# Side-chain swaps in a minibinder against a bacterial globin

The target is a globin from Gammaproteobacteria: MQQYGQLDSSFISAGGESGIFSLVKDFYQQMGTLEEAQLIRSMHPEDLTESINKLARFLCGWLGGPKLFREKYGSISIPRAHQHLKISVKEQDAWLLCMEKALQNTDYSTEFQQYLLRQLHVPASRCVNV

The starting design is a 65-residue minibinder: NYYYNYTEEEVRQIFRRMMEDFQDEVEDVIRNGEATEEILRELEREYRDMYRMYIRMMRQAARNQ

Predicted structure:
């Protein structure tokens, strides 16, 4: 029986660094195709390589793995990094929808997919500023 | 009312991680010589916002039992 509530267990259950990078690549593919995500996609550069790297490295640390974002980019304040953008609840919901769709393409259990969405809702909500 | 009915354990996990990231941010601001009055006020606001969210979510988690 898997124990999703422990930080080390979540990183391992997500497939470690390689699993998280695969998830994030699919997440950004969803952002490029979903109509609901058109606005948040327009807030990103055309080349998503760095965006993928940033989010994947952040998620590694968030889920209890190595702090790969801090290693490469230094620390981040999620709300301050997004204060130059107009982000409403609609953009938050689109972001989470992209993540939900990407999670559905993984081999993660349904329980783990829901756990990840619940954990990520809080940092996503911190970006809302309008 | 929050989007999910979190358990107290879930709230603690989320906010432990958020506070670790916040502490890293404070350390880096100080280490990099970026501790201007403006930056320090923004850090205080960020901390207060996180604290309010934590209290609200913990109260909601306690009610959902």
């Amino acid at each position: 029986m898997q124990q999703y509530g422990q930080l080390d267990s979540s990183f391992i259950s997500a497939g470690g660094e390689s699993g998280i990078f695969s998830l994030v690549k699919d997440f950004y593919q969803q952002m490029g195709t979903l109509e609901e995500a058109q606005l948040i996609r327009s807030m990103h550069p055309e080349d998503l390589t760095e965006s993928i790297n940033k989010l994947a490295r952040f998620l590694c640390g968030w889920l209890g793995g190595p702090k790969l974002f801090r290693e490469k980019y230094g620390s981040i304040s999620i709300p301050r990094a997004h204060q130059h953008l107009k982000i409403s609840v609609k953009e938050q919901d689109a972001w989470l929808l992209c993540m939900e769709k990407a999670l559905q393409n993984t081999d993660y259990s349904t329980e783990f997919q829901q756990y990840l969405l619940r954990q990520l809702h809080v940092p996503a909500s911190r970006c809302v500023n309008v | 009312n929050y989007y999910y009915n979190y358990t107290e354990e879930e709230v603690r996990q989320i906010f432990r991680r958020m506070m670790e990231d916040f502490q890293d941010e404070v350390e880096d601001v100080i280490r990099n010589g970026e501790a201007t009055e403006e930056i320090l006020r923004e850090l205080e606001r960020e901390y207060r916002d996180m604290y309010r969210m934590y209290i609200r979510m913990m109260r909601q988690a306690a009610r959902n039992q």

The binder consists of an N-terminal loop and two helices. The loop lies against target R118 and H121. Helix 1 crosses a nonpolar surface around target W62 and V122, then reaches target K67, R70 and the S75–S77 loop, while helix 2 faces target R80 and R126.

All structures and binding effects described here come from computation, and none is an experimental observation. Each mutant is made from, and compared with, the best design so far, called the reference. Swaps always refer to binder positions.

## The N-terminal loop and the acidic face

The first mutant is Y4Q/F15I. Y4 rests against target R118 and H121, while F15 has no persistent partner on the target. The pair is predicted to be neutral, so the starting design remains the reference. Neither new residue makes a lasting contact, and binder M53 now meets target R126. The ring at position 4 appears dispensable, unless other changes offset its loss.

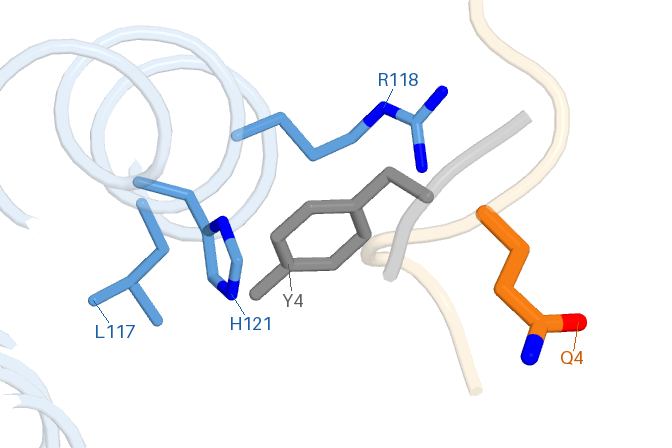
Y4Q beside target L117, R118 and H121, with the old side chain gray, the new one orange and target residues blue. Throughout, dashed lines are the polar contacts of just the one model drawn; the discussion ignores those that don't recur across predictions.

D28N/E46Q replaces acids with amides. D28 forms a salt bridge with target R70 and hydrogen-bonds to target S75; E46 pairs with target R80 and R126 and hydrogen-bonds to target S77. The result is a predicted loss. The binder shifts, with N28 merely leaning on R70 and Q46 retaining only the bond to S77. Neutral amides probably cannot replace carboxylates among these arginines, although the cost cannot be divided between the swaps.

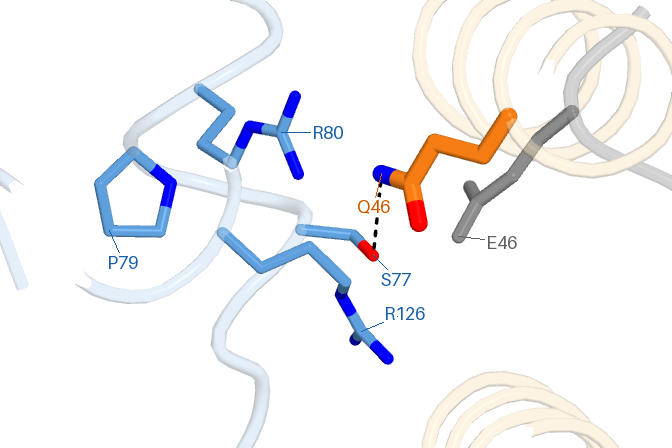
E46Q with target S77, P79, R80 and R126.

In F15Y/E27P, the interface residue replaced is E27, another salt-bridge partner of target R70. This mutant is computed to be unfavorable. Neither Y15 nor P27 holds on to the target, and binder D28 loses its bond to the backbone of target S75. Besides removing a charge, proline lacks a backbone NH and may distort helix 1.

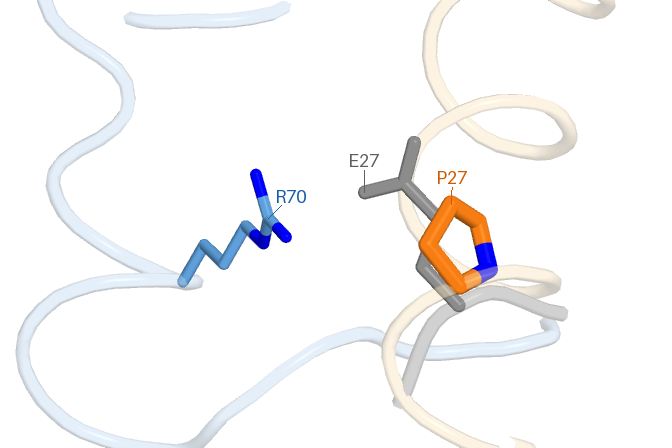
E27P and target R70.

D24W/E25Q alters neighboring acids: D24 bridges target K67 and R70, and E25 lies on target S77 while pairing with target R80. The mutant is predicted to bind more weakly. Its position on the target is too uncertain for contacts to be assigned, but a bulky, uncharged indole seems ill suited to the space between basic side chains.

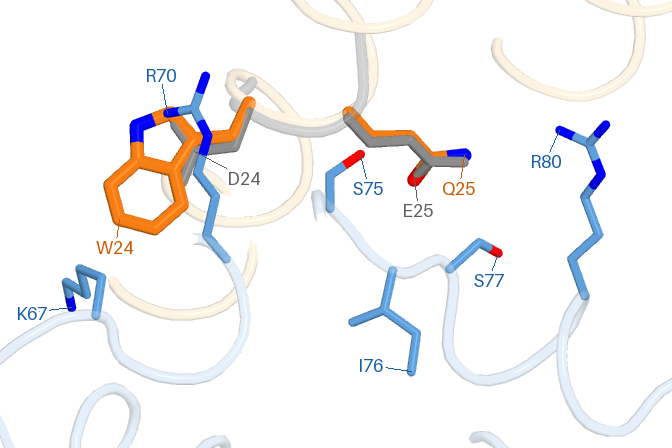
D24W/E25Q with target K67, R70, S75, I76, S77 and R80.

E27R/E42A reverses the charge of an R70 partner and shortens E42, which only grazes target R80. The combination is expected to hurt. R27 finds no stable partner, A42 brushes target A81, and binder D24 and D28 lose their bonds to target K67 and S75, respectively. Binder Y2 gains packing on target D93, L96 and L97, but repulsion near R70 plausibly outweighs it.

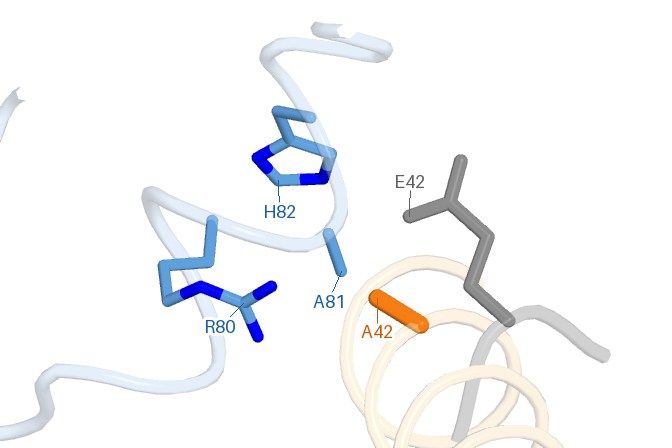
E42A near target R80, A81 and H82.

## The surface around target W62 and V122

I14F/M53I exchanges nonpolar residues. I14 sits against target W62, Q119 and V122, and M53 lies at the fringe of target V122, S125 and R126. The swaps are predicted to be deleterious. F14 keeps the same partners, but I53 disengages, and contacts of binder Q13 with target Y115 and binder M57 with target V122 disappear. The larger ring may wedge the surfaces apart, though M53I could also be responsible.

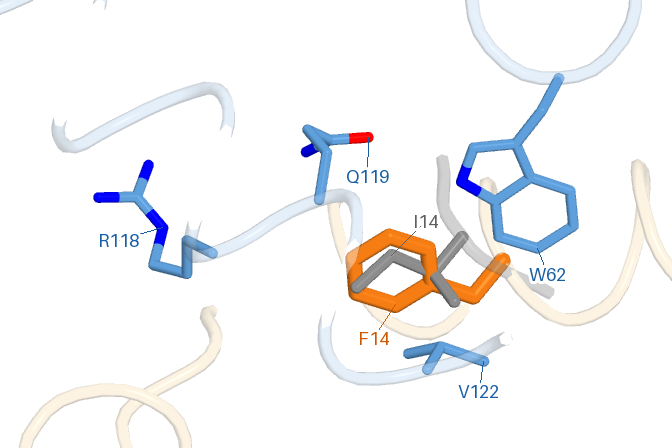
I14F against target W62, R118, Q119 and V122.

D21N/M53L changes M53 again, along with D21, which hardly reaches target F58 and W62. Predicted binding is essentially unchanged, and the reference stands. N21 settles against W62 as binder I14 loses contact with it, and L53 only skims target V122. The charge at position 21 seems to contribute little beside these aromatic rings.

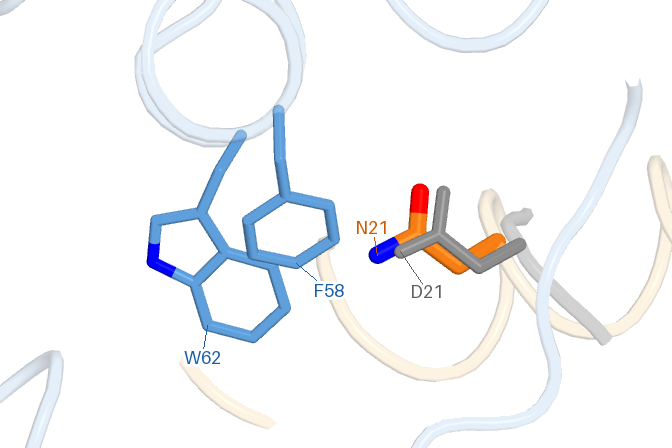
D21N beside target F58 and W62.

## The target's S75–S77 loop and nearby basic residues

Y2S/E25D shortens Y2, which lies on target H121, and E25, the partner of target S77 and R80. The outcome is a predicted loss. S2 leaves the surface, whereas D25 trades R80 for target R70 and hydrogen-bonds extensively to the S75–S77 loop. Binder D24 and D28 meanwhile lose bonds to target K67 and the S75 backbone. The new network may simply compete with existing ones, or the missing tyrosine may be the greater cost.

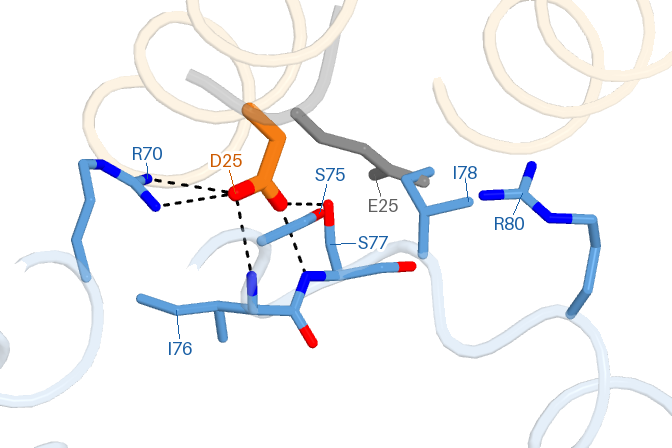
E25D with target R70, S75, I76, S77, I78 and R80.

D21K/E46T puts a positive charge near target F58 and W62 and removes the acid that engages target S77, R80 and R126. It is computed to be strongly unfavorable, with no dependable placement of the binder. Threonine cannot form the salt bridges of E46, and lysine may also fit poorly on an aromatic surface close to target K67.

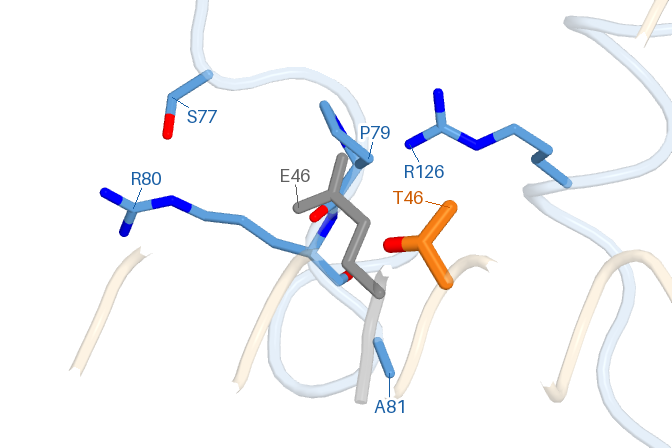
E46T with target S77, P79, R80, A81 and R126.

E25Q alone removes the charge facing target R80 while preserving side-chain length. It is predicted to be neutral and is not retained. Q25 hydrogen-bonds to R80 and lies along target I76 and S77, which apparently compensates for the salt bridge. This points to D24W as the likelier cause of the predicted loss in D24W/E25Q.

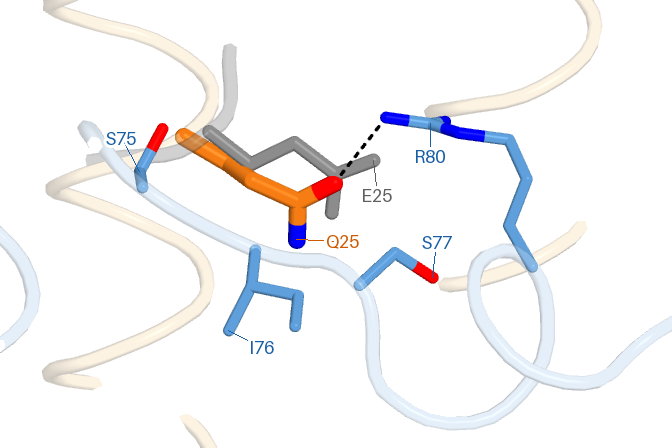
E25Q with target S75, I76, S77 and R80.

E20D/M50S shortens E20, at the edge of target K67, and M50, which rests on target R126. The model predicts no appreciable change, leaving the reference in place. D20 forms a salt bridge with K67, while S50 scarcely reaches R126. These effects may cancel, or each may be small.

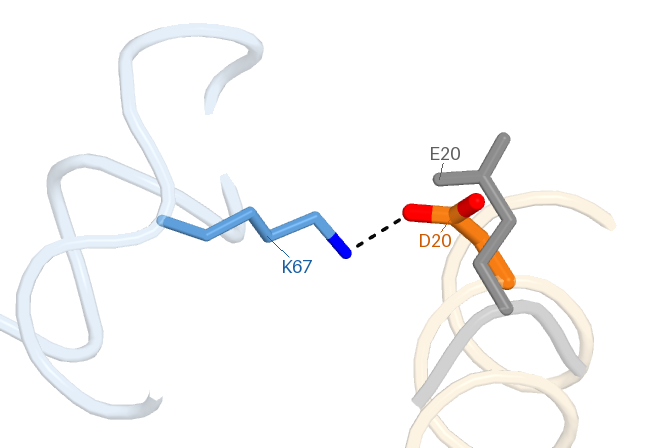
E20D and target K67.

N5I/E25Q combines the glutamine facing target S77 and R80 with a swap at N5, whose backbone hydrogen-bonds to target R118. This is a predicted gain, and the mutant becomes the reference. I5 keeps the backbone bond, Q25 spreads along target S75–S77 and bonds to R80, and binder Y2 gains packing on target D93, L96 and L97. Since E25Q alone is computed to be neutral, N5I probably makes the difference, possibly in concert with it. The branched side chain may restrain the loop and so position Y2.

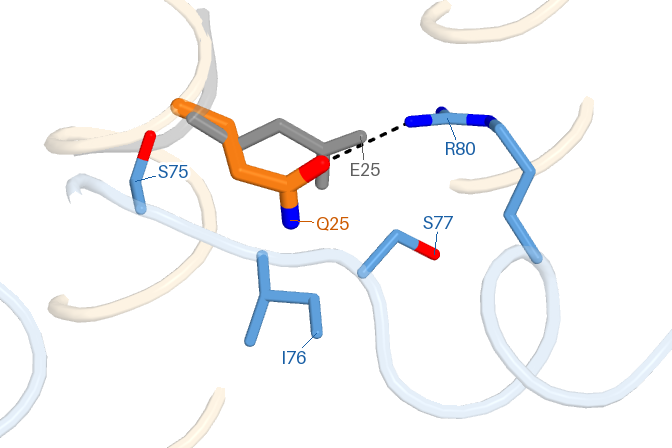
The E25Q swap of N5I/E25Q, with target S75, I76, S77 and R80.

E20W/E46W places tryptophans at the margin of target K67 and at the acid serving target S77, R80 and R126. The mutant is predicted to bind much more weakly, and its docking is unresolved. Although indoles can stack on basic side chains, here the added bulk and lost charge probably dominate.

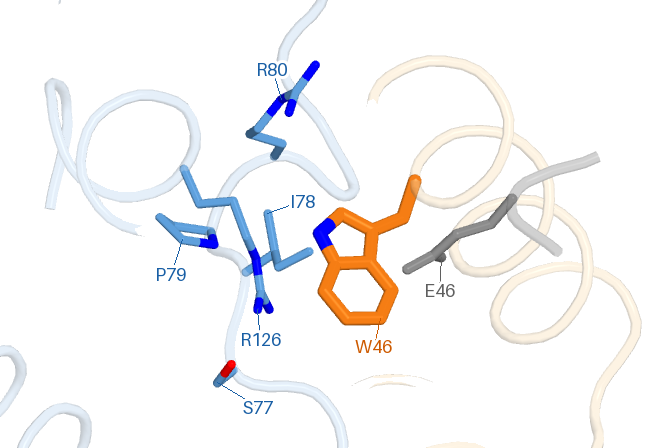
E46W with target S77, I78, P79, R80 and R126.

L43M/E46K reverses that same charge and replaces L43, which makes only glancing contact with target R80. A large predicted loss follows, again without a reliable binding arrangement. Lysine would face target R80 and R126, making repulsion a likelier explanation than the conservative swap at position 43.

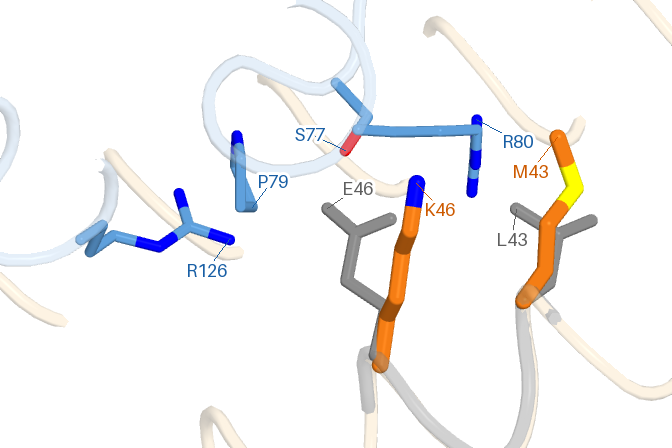
L43M/E46K laid onto the reference pose, with target S77, P79, R80 and R126.

## Contacts along helix 1 and the loop preceding it

E10Q/L43I neutralizes the salt-bridge partner of target R118 and again changes the leucine bordering target R80. These modest-looking swaps are expected to hurt severely, and the model cannot seat the binder with confidence. E10 may anchor the start of helix 1, but a β-branched residue at position 43 could also disturb helix 2.

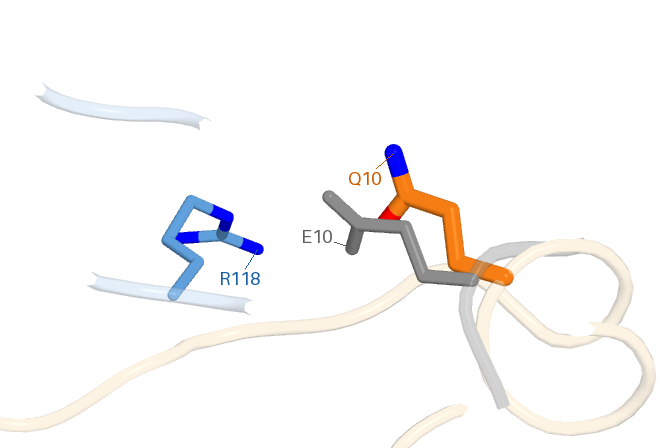
E10Q laid onto the reference pose, beside target R118.

D28K/E42H replaces the partner of target R70 and S75 together with E42, which in the current reference forms a salt bridge with target R80. The pair is predicted to be highly deleterious. No trustworthy complex emerges, consistent with removing acids from a basic surface and adding a lysine beside R70.

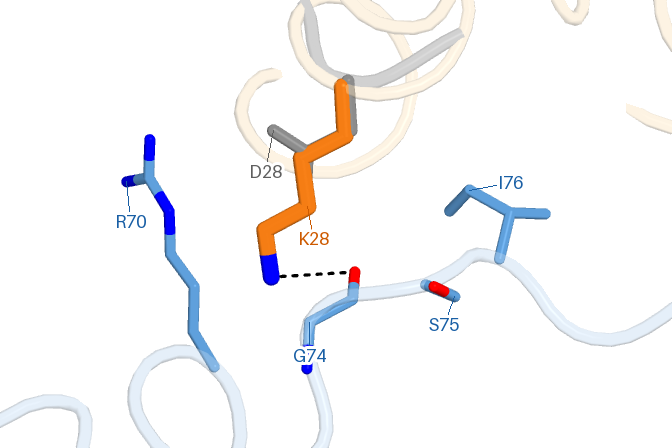
D28K with target R70, G74, S75 and I76.

I14T/E46L makes the contact with target W62, Q119 and V122 smaller and more polar, and the contact with target S77, R80 and R126 nonpolar. It is computed to be very unfavorable, leaving the binder's position undefined. Either mismatch could suffice. Every mutant lacking E46 has a predicted loss, although each also carries a second swap.

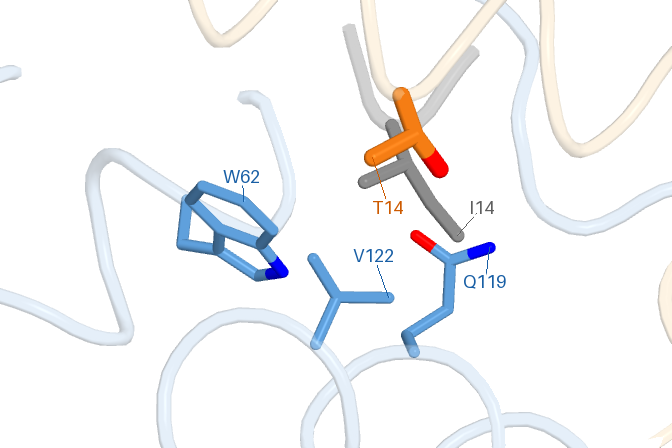
I14T laid onto the reference pose, with target W62, Q119 and V122.

N1S/Y4F changes N1, which just reaches target D93, and removes the hydroxyl from Y4, now lying on target L117, R118 and H121. The mutant is predicted to be beneficial and takes over as the reference. S1 and F4 keep the same partners, and binder M57 returns to target V122, while backbone bonds from binder Y2 to target H121 and binder I5 to target R118 are lost. Phenylalanine may be easier to bury, but the contacts do not clearly explain the result, and neither swap is tested alone.

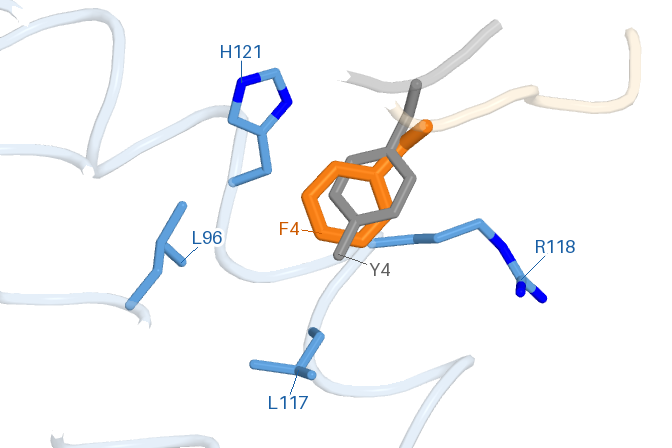
Y4F with target L96, L117, R118 and H121.

D21L replaces the acid that lies loosely beside target F58, W62 and K67. The single swap is predicted to bind more tightly and is carried forward. L21 packs against F58 and W62, although binder D24 loses its salt bridge to K67. Leucine probably covers these rings without the cost of desolvating a polar group, a cost that asparagine would still pay.

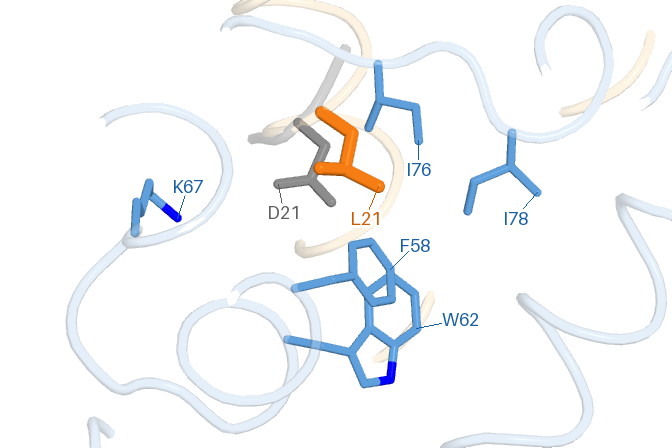
D21L with target F58, W62, K67, I76 and I78.

## The interface as a whole

The best design carries N1S/Y4F/N5I/D21L/E25Q, has a confidently modelled interface, and is predicted to bind far more tightly than the starting design.

Its sequence is: SYYFIYTEEEVRQIFRRMMELFQDQVEDVIRNGEATEEILRELEREYRDMYRMYIRMMRQAARNQ

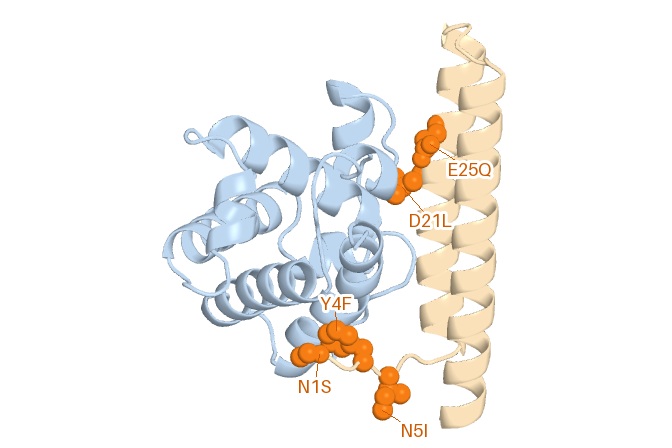
The final complex, with the target pale blue, the binder pale orange and side chains that differ from the start shown as orange spheres.

The predictions favor a nonpolar center flanked by acids. Target F58, W62 and V122 are best met by medium-sized hydrophobic side chains: binder I14, M18 and L21, supported by M57. The evidence is most direct for leucine at position 21, while mutants with a larger or more polar residue at position 14 fare worse in the model. In the N-terminal loop, the favored combination places Y2 near target D93, L96 and L97 and F4 on target L117, R118 and H121, followed by isoleucine at position 5.

Around this center, the predictions favor keeping binder E10 opposite target R118, binder D24, E27 and D28 around target R70, and binder E42 and E46 facing target R80, although these preferences rest on paired swaps. Position 25 accepts a neutral glutamine against the target's S75–S77 loop. The changes to avoid are positive charges facing the target's arginines, tryptophan in place of the salt-bridging acids, proline within helix 1 and, most consistently, loss of the carboxylate at position 46.